Student: An isoleucine on one strand of Toxin HicA, from Candidatus Roizmanbacteria, sits at the heart of this site. The target sequence is: MLKLPILTSRQVVKILKKKGFEPVRQTGSHLTFNNRLTRKITVVPIHSDDIAKGKMKSIIKQAGLSIGDFIK

The starting minibinder, 89 residues long, is: SKEELYEKIKKIFEEIERKEDAGEFDDPYDIFAAFINAVQDELDVDLEELFSLFSELADDNGDGGNSLFFEILERFRDFKEDLSKRKKR

In silico complex, binder last:
Amino acid sequence: MLKLPILTSRQVVKILKKKGFEPVRQTGSHLTFNNRLTRKITVVPIHSDDIAKGKMKSIIKQAGLSIGDFIK
Amino acid sequence: SKEELYEKIKKIFEEIERKEDAGEFDDPYDIFAAFINAVQDELDVDLEELFSLFSELADDNGDGGNSLFFEILERFRDFKEDLSKRKKR
């Protein structure tokens, strides 16, 4: 089973951008990303703290990505 | 047509509401993302078209993008309340 590492918001944003996502809207401390090719969106908290694994799984699922995309 | 568009959005809203009732969402932003992703797939529209539509509906608020997000969340809550009232009748 793949292990999802603990990631910061900054690290998540970097990975999303590599996968073709760009920020499109900010609501409070949360940033909505969109991939124009897949038309998927996902929402990321934009603070420096580590993102809880449950929230990471939601981000990954809504982005249409896999845990493997977030593992080295 | 606008009527067909509304019916499709309403069906998606009901599906998301069922998933929320089943405890599938921990975070209102996950509800928002699931709804937007489903609507884009169903209606074959891009995100800018969808936000433009919702912005027109939110003109009364004057907040722009932030009010649109909150309005979607409030509509999920209001819709759930309507279903509860129907069960009592």

How do they meet?

Tutor: That isoleucine is target Ile41, covered by binder Phe32, Ala33 and Ile36 from helix 2 and Leu47 from helix 3. Around it, binder aspartates pair with target Arg39, Lys40 and Lys55. All the structures and outcomes here are computed predictions, not measurements.

Student: What happens with the binder edits p.Asp30His and p.Gln40Tyr?

Tutor: The design scores below its parent, meaning the best design so far. In helix 2, Asp30 has a salt bridge to target Lys55 and a hydrogen bond to Ser58, while Gln40 bonds to the backbone of target Arg39. The edited binder cannot be placed reliably, so its contacts are unknown, and neither edit can be blamed alone.

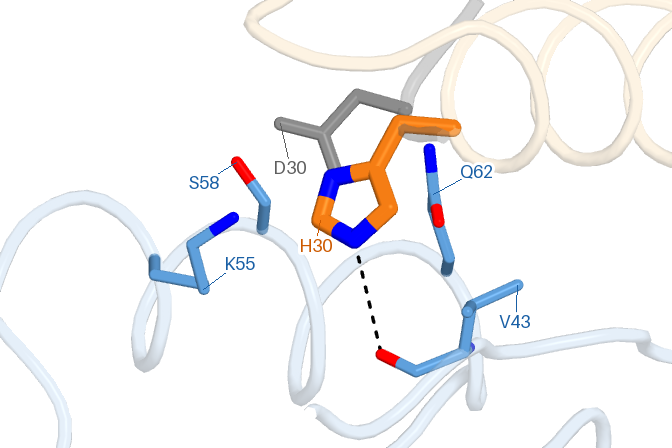
The p.Asp30His edit near target Val43, Lys55, Ser58 and Gln62, with the old side chain gray, the new one orange and target residues blue. Dashes in these pictures mark polar contacts in a single prediction; only those that persist from model to model count as bonds in the text.

Student: And p.Leu47Ala, in helix 3?

Tutor: It scores about level with the parent and is not kept. Leucine rests against target Val24, Asn34 and Ile41, whereas alanine only grazes the last two. The binder shifts and its Asp41 loses a salt bridge to target Lys40, yet the leucine appears dispensable.

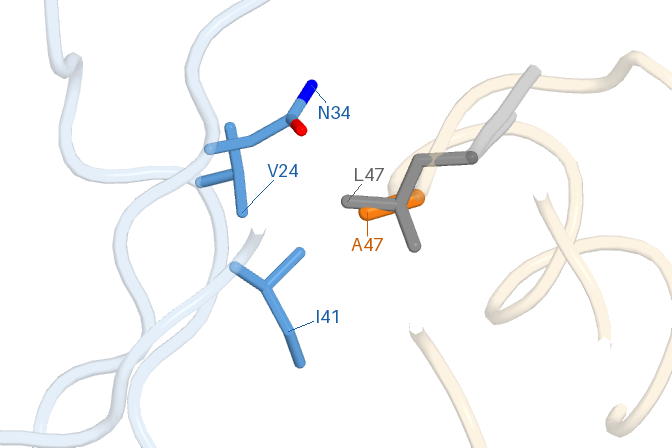
The p.Leu47Ala edit beside target Val24, Asn34 and Ile41.

Student: What about p.Ala33Ile with p.Asn37Glu?

Tutor: That pair scores far below the parent. Ala33 fits against target Ile41 and Gln62, and binder Asn37 hydrogen-bonds to both backbones. No trustworthy pose emerges afterward. Isoleucine may crowd the site, and glutamate lacks asparagine's hydrogen-bond donor, but their effects cannot be separated.

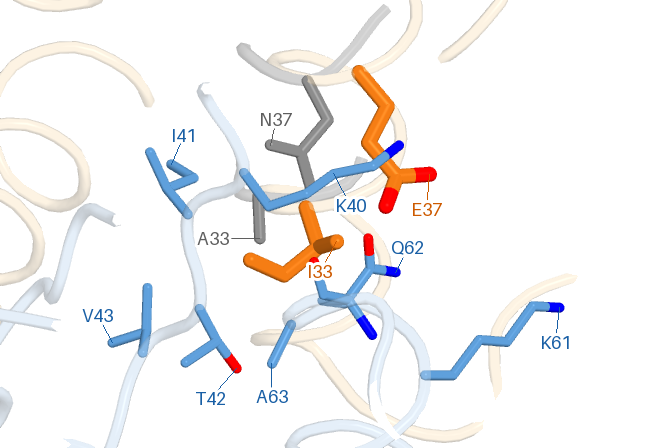
The p.Ala33Ile and p.Asn37Glu edits, laid onto the parent's pose, with target Lys40 to Val43 and Lys61 to Ala63.

Student: How does p.Asp82Gly fare, in helix 4?

Tutor: It scores far above the parent and takes its place. Aspartate has no stable target contact, and glycine only brushes target Val24 and Arg25. However, binder Phe79 now packs against target Asn34 and Ile41, and binder Glu81 pairs with Arg25. Removing the side chain plausibly lets helix 4 settle closer, outweighing a lost hydrogen bond and salt bridge to target Arg39.

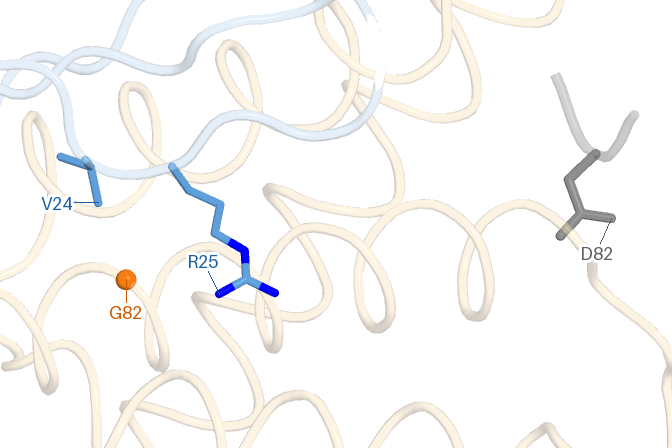
The p.Asp82Gly edit near target Val24 and Arg25, with the old binder laid onto the new pose.

Student: What does p.Arg75Phe do in that helix?

Tutor: The result scores below the parent. Arginine has no lasting target contact, while phenylalanine lies against target Thr27. Several polar contacts appear elsewhere, and the backbone of binder Asp30 loses a bond to target Gln62. These contacts do not readily explain the drop.

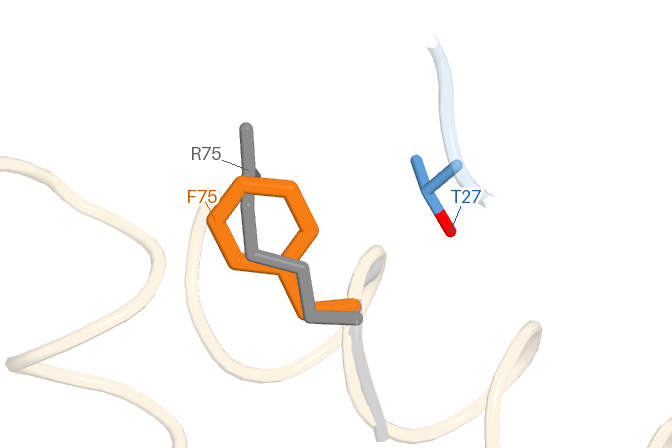
The p.Arg75Phe edit beside target Thr27.

Student: And p.Glu81Asp?

Tutor: It scores roughly even with the parent, so Glu81 stays. Both acids form a salt bridge with target Arg25, suggesting that this pairing tolerates a shorter side chain.

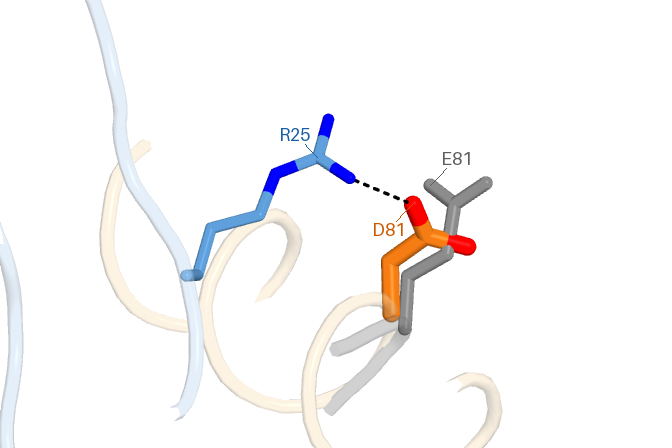
The p.Glu81Asp edit with target Arg25.

Student: What about p.Asp26Gln, in the loop before helix 2?

Tutor: This design scores above the parent and is carried forward. Aspartate skims target Gly54, Lys55 and Ser58, whereas the longer, neutral glutamine settles against Gly54 and Lys55. Binder Asp30, Asn37 and Asp78 gain hydrogen bonds to target Ser58, Gln62 and Thr27 respectively, though Asp30 loses its backbone bond. A better-seated loop may be the reason.

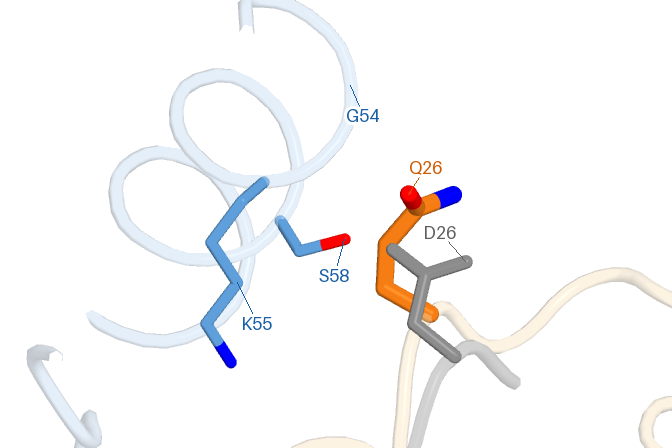
The p.Asp26Gln edit near target Gly54, Lys55 and Ser58.

Student: How do p.Phe32Met and p.Ile36Leu do together?

Tutor: They score far below the parent. Both original residues cover target Ile41. Leucine still does, but methionine meets target Thr27 and Val43 instead, the binder shifts, and its Ala33 leaves Ile41. Shape seems to matter beyond hydrophobicity, though this design isolates neither edit.

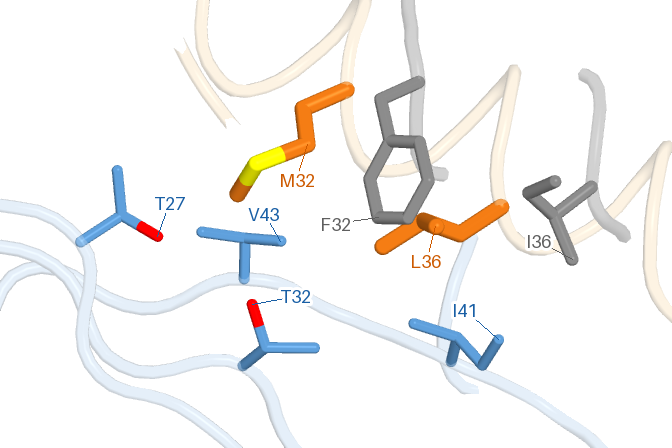
The p.Phe32Met and p.Ile36Leu edits with target Thr27, Thr32, Ile41 and Val43.

Student: And p.Ala33Val alone?

Tutor: Valine scores far below the parent's alanine. It keeps contact with target Ile41 and Gln62 and adds Val43, but binder Tyr29 loses its bond to the target's Thr27 backbone, and binder Asp30 its bond to Ser58. The branched side chain probably wedges into a tight space and disturbs its neighbors.

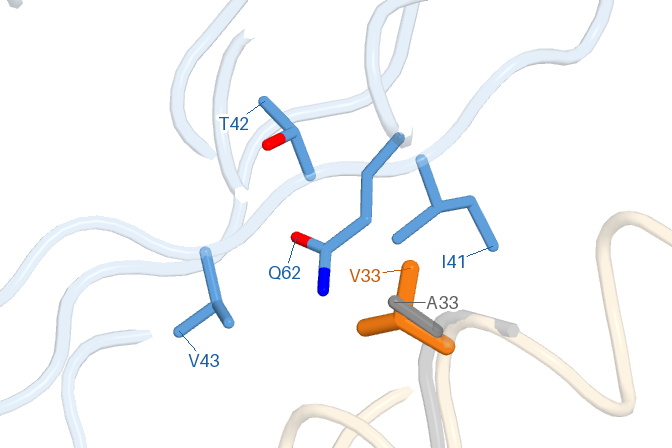
The p.Ala33Val edit among target Ile41, Thr42, Val43 and Gln62.

Student: What comes of p.Ile36Val?

Tutor: A design scoring far below the parent. Valine still touches target Ile41, but with one carbon fewer it may fit less snugly. Binder Glu81 also loses its salt bridge to target Arg25, and the contacts with target Arg39 rearrange.

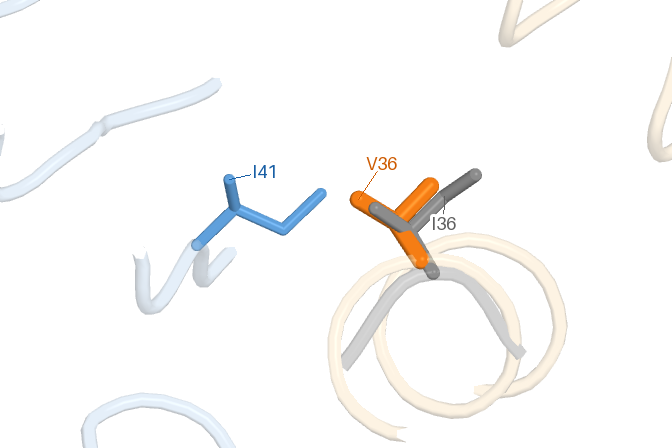
The p.Ile36Val edit against target Ile41.

Student: What does p.Arg75Phe do now that the parent carries Gln26?

Tutor: Here it scores far below the parent. Neither residue holds a target contact, yet binder Tyr29 and Asp78 lose their hydrogen bonds to target Thr27. The effect looks indirect in light of both attempts, perhaps involving how helix 4 sits within the binder.

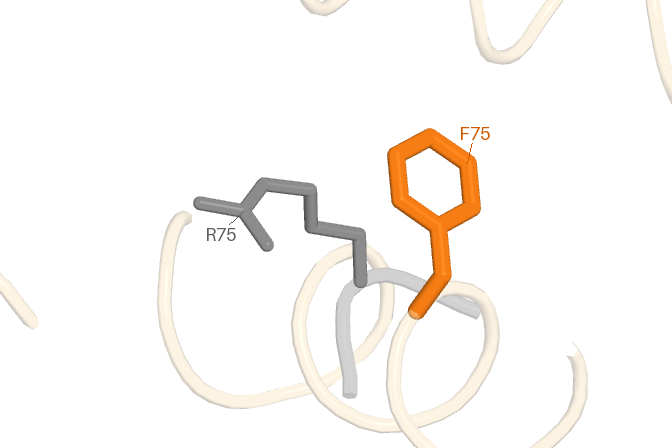
The p.Arg75Phe edit, with the old binder laid onto the new pose and no target residue close enough to draw.

Student: And p.Gln26Glu with p.Ala34Thr?

Tutor: Together they score about the same as the parent, which stays. Glutamate keeps the packing against target Gly54 but not Lys55, and gains no salt bridge there despite its charge. Threonine in helix 2, like alanine, hardly reaches target Gln62.

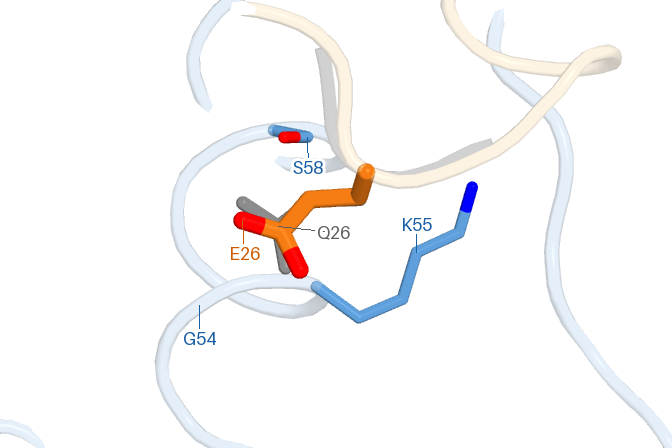
The p.Gln26Glu edit near target Gly54, Lys55 and Ser58.

Student: What about p.Ala33Gly?

Tutor: It scores far below the parent. Without the methyl group, packing against target Ile41 disappears and Gln62 is only grazed. Glycine also tends to destabilize helices. Given the valine result, alanine seems to be the size this space accommodates.

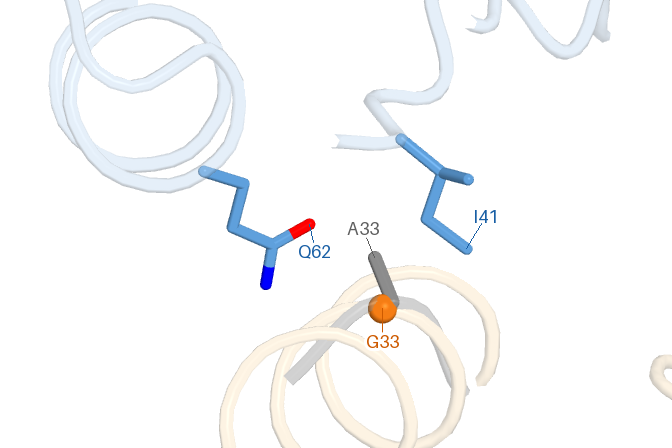
The p.Ala33Gly edit with target Ile41 and Gln62.

Student: How does p.Tyr29Leu fare, early in helix 2?

Tutor: The design scores far below the parent. Tyrosine lies against target His30 and Val43 and hydrogen-bonds to the Thr27 backbone. Leucine touches all three, but its side chain cannot make that bond. Binder Gln26 also loses its packing against target Gly54 and Lys55, suggesting that the disturbance spreads into the loop.

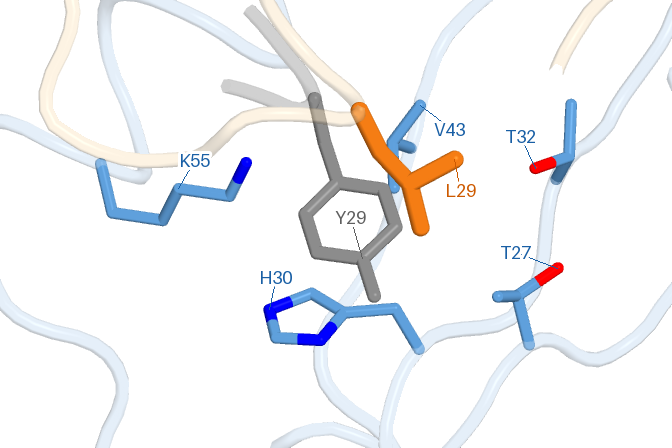
The p.Tyr29Leu edit among target Thr27, His30, Thr32, Val43 and Lys55.

Student: And p.Lys85Glu with p.Arg86Leu, in helix 4?

Tutor: This pair scores above the parent, and both edits are kept. Lys85 sits near target Arg25, and binder Arg86 near target Arg36, putting like charges together. Glu85 makes no steady contact, while Leu86 trades arginine's salt bridge to target Glu22 and hydrogen bond to Asn34 for packing against Glu22 and Val24. Less repulsion, new packing or both could account for the gain.

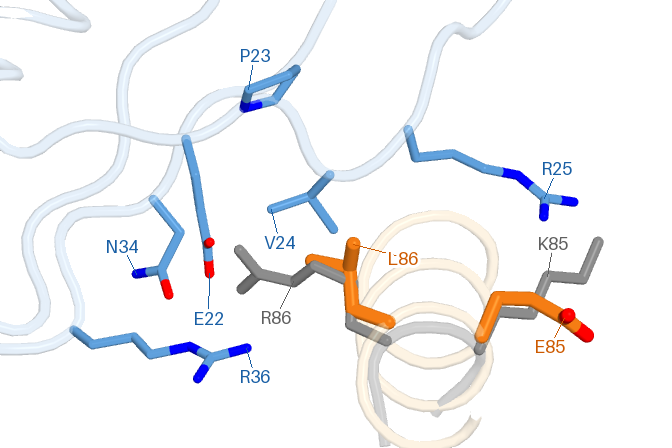
The p.Lys85Glu and p.Arg86Leu edits near target Glu22 to Arg25, Asn34 and Arg36.

Student: What happens with p.Tyr29Ala?

Tutor: Alanine scores below the parent. It still meets target His30 and Val43, but loses both the packing and the backbone hydrogen bond at Thr27. As with leucine, the likely shortfall is tyrosine's combination of reach and a polar tip.

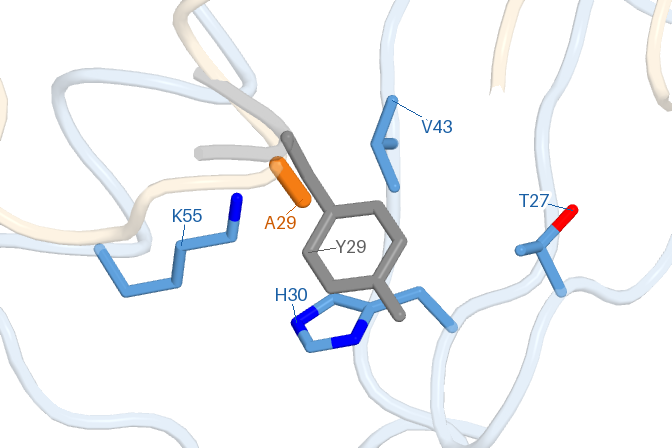
The p.Tyr29Ala edit with target Thr27, His30, Val43 and Lys55.

Student: What about p.Arg75Phe with p.Glu81Ala?

Tutor: That combination scores far below the parent. Position 75 stays clear of the target, while alanine removes the salt bridge to target Arg25. Binder Asp41 and Asp78 also lose their links to target Lys40 and Thr27. Since p.Arg75Phe alone lowers earlier parents, the cost of losing Glu81 is uncertain.

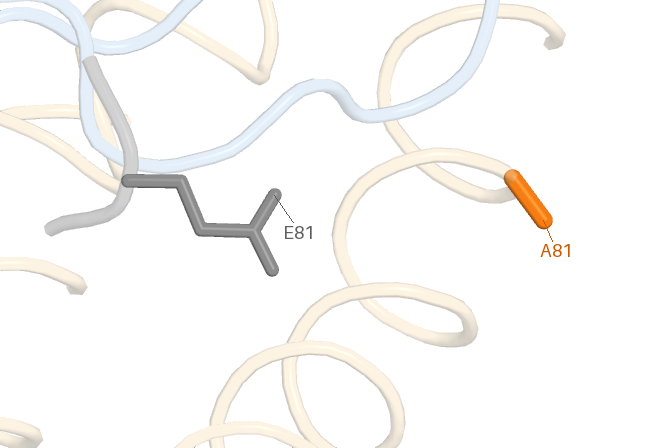
The p.Glu81Ala edit, with the old binder laid onto the new pose and no target residue near enough to show.

Student: And p.Gln40Asn, in helix 2?

Tutor: It scores on a par with the parent and is not adopted. Both amides rest against target Arg39 and hydrogen-bond with it, so either length seems to serve.

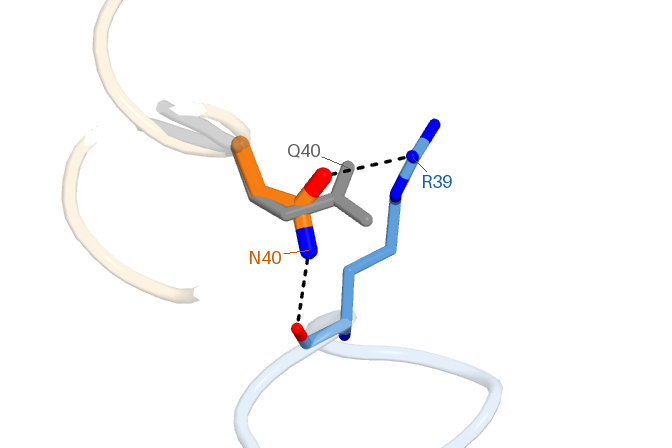
The p.Gln40Asn edit beside target Arg39.

Student: Which design is best overall?

Tutor: The one carrying p.Asp26Gln, p.Asp82Gly, p.Lys85Glu and p.Arg86Leu, which scores far above the start and has a confidently predicted interface. Its sequence is: SKEELYEKIKKIFEEIERKEDAGEFQDPYDIFAAFINAVQDELDVDLEELFSLFSELADDNGDGGNSLFFEILERFRDFKEGLSELKKR

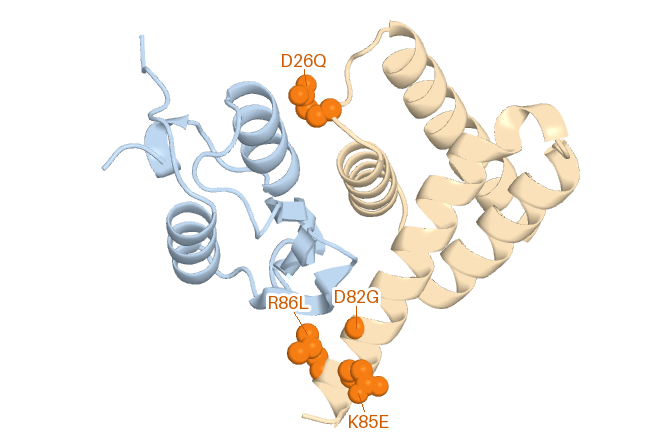
The final complex, with the target pale blue, the binder pale orange and side chains that differ from the start as orange spheres.

Student: So what does this target want from a binder?

Tutor: The predictions favor a closely fitted hydrophobic cover for target Ile41, made of binder Phe32, a small Ala33, a full-sized Ile36 and Phe79. Binder Tyr29 and Asn37 add hydrogen bonds to the target's backbone. At the rim, acids at binder positions 27, 41 and 81 meet target Lys55, Lys40 and Arg25, an amide suits position 40, and glutamine is preferred to aspartate at 26. In helix 4, they favor glycine at 82, and glutamate with leucine in place of the positive charges at 85 and 86.

They argue against enlarging or shrinking Ala33, shortening Ile36, giving up Tyr29 for an aliphatic residue, or putting phenylalanine at 75. The paired replacements at 30 and 40, 33 and 37, and 32 and 36 are also disfavored, though each edit's share remains unresolved.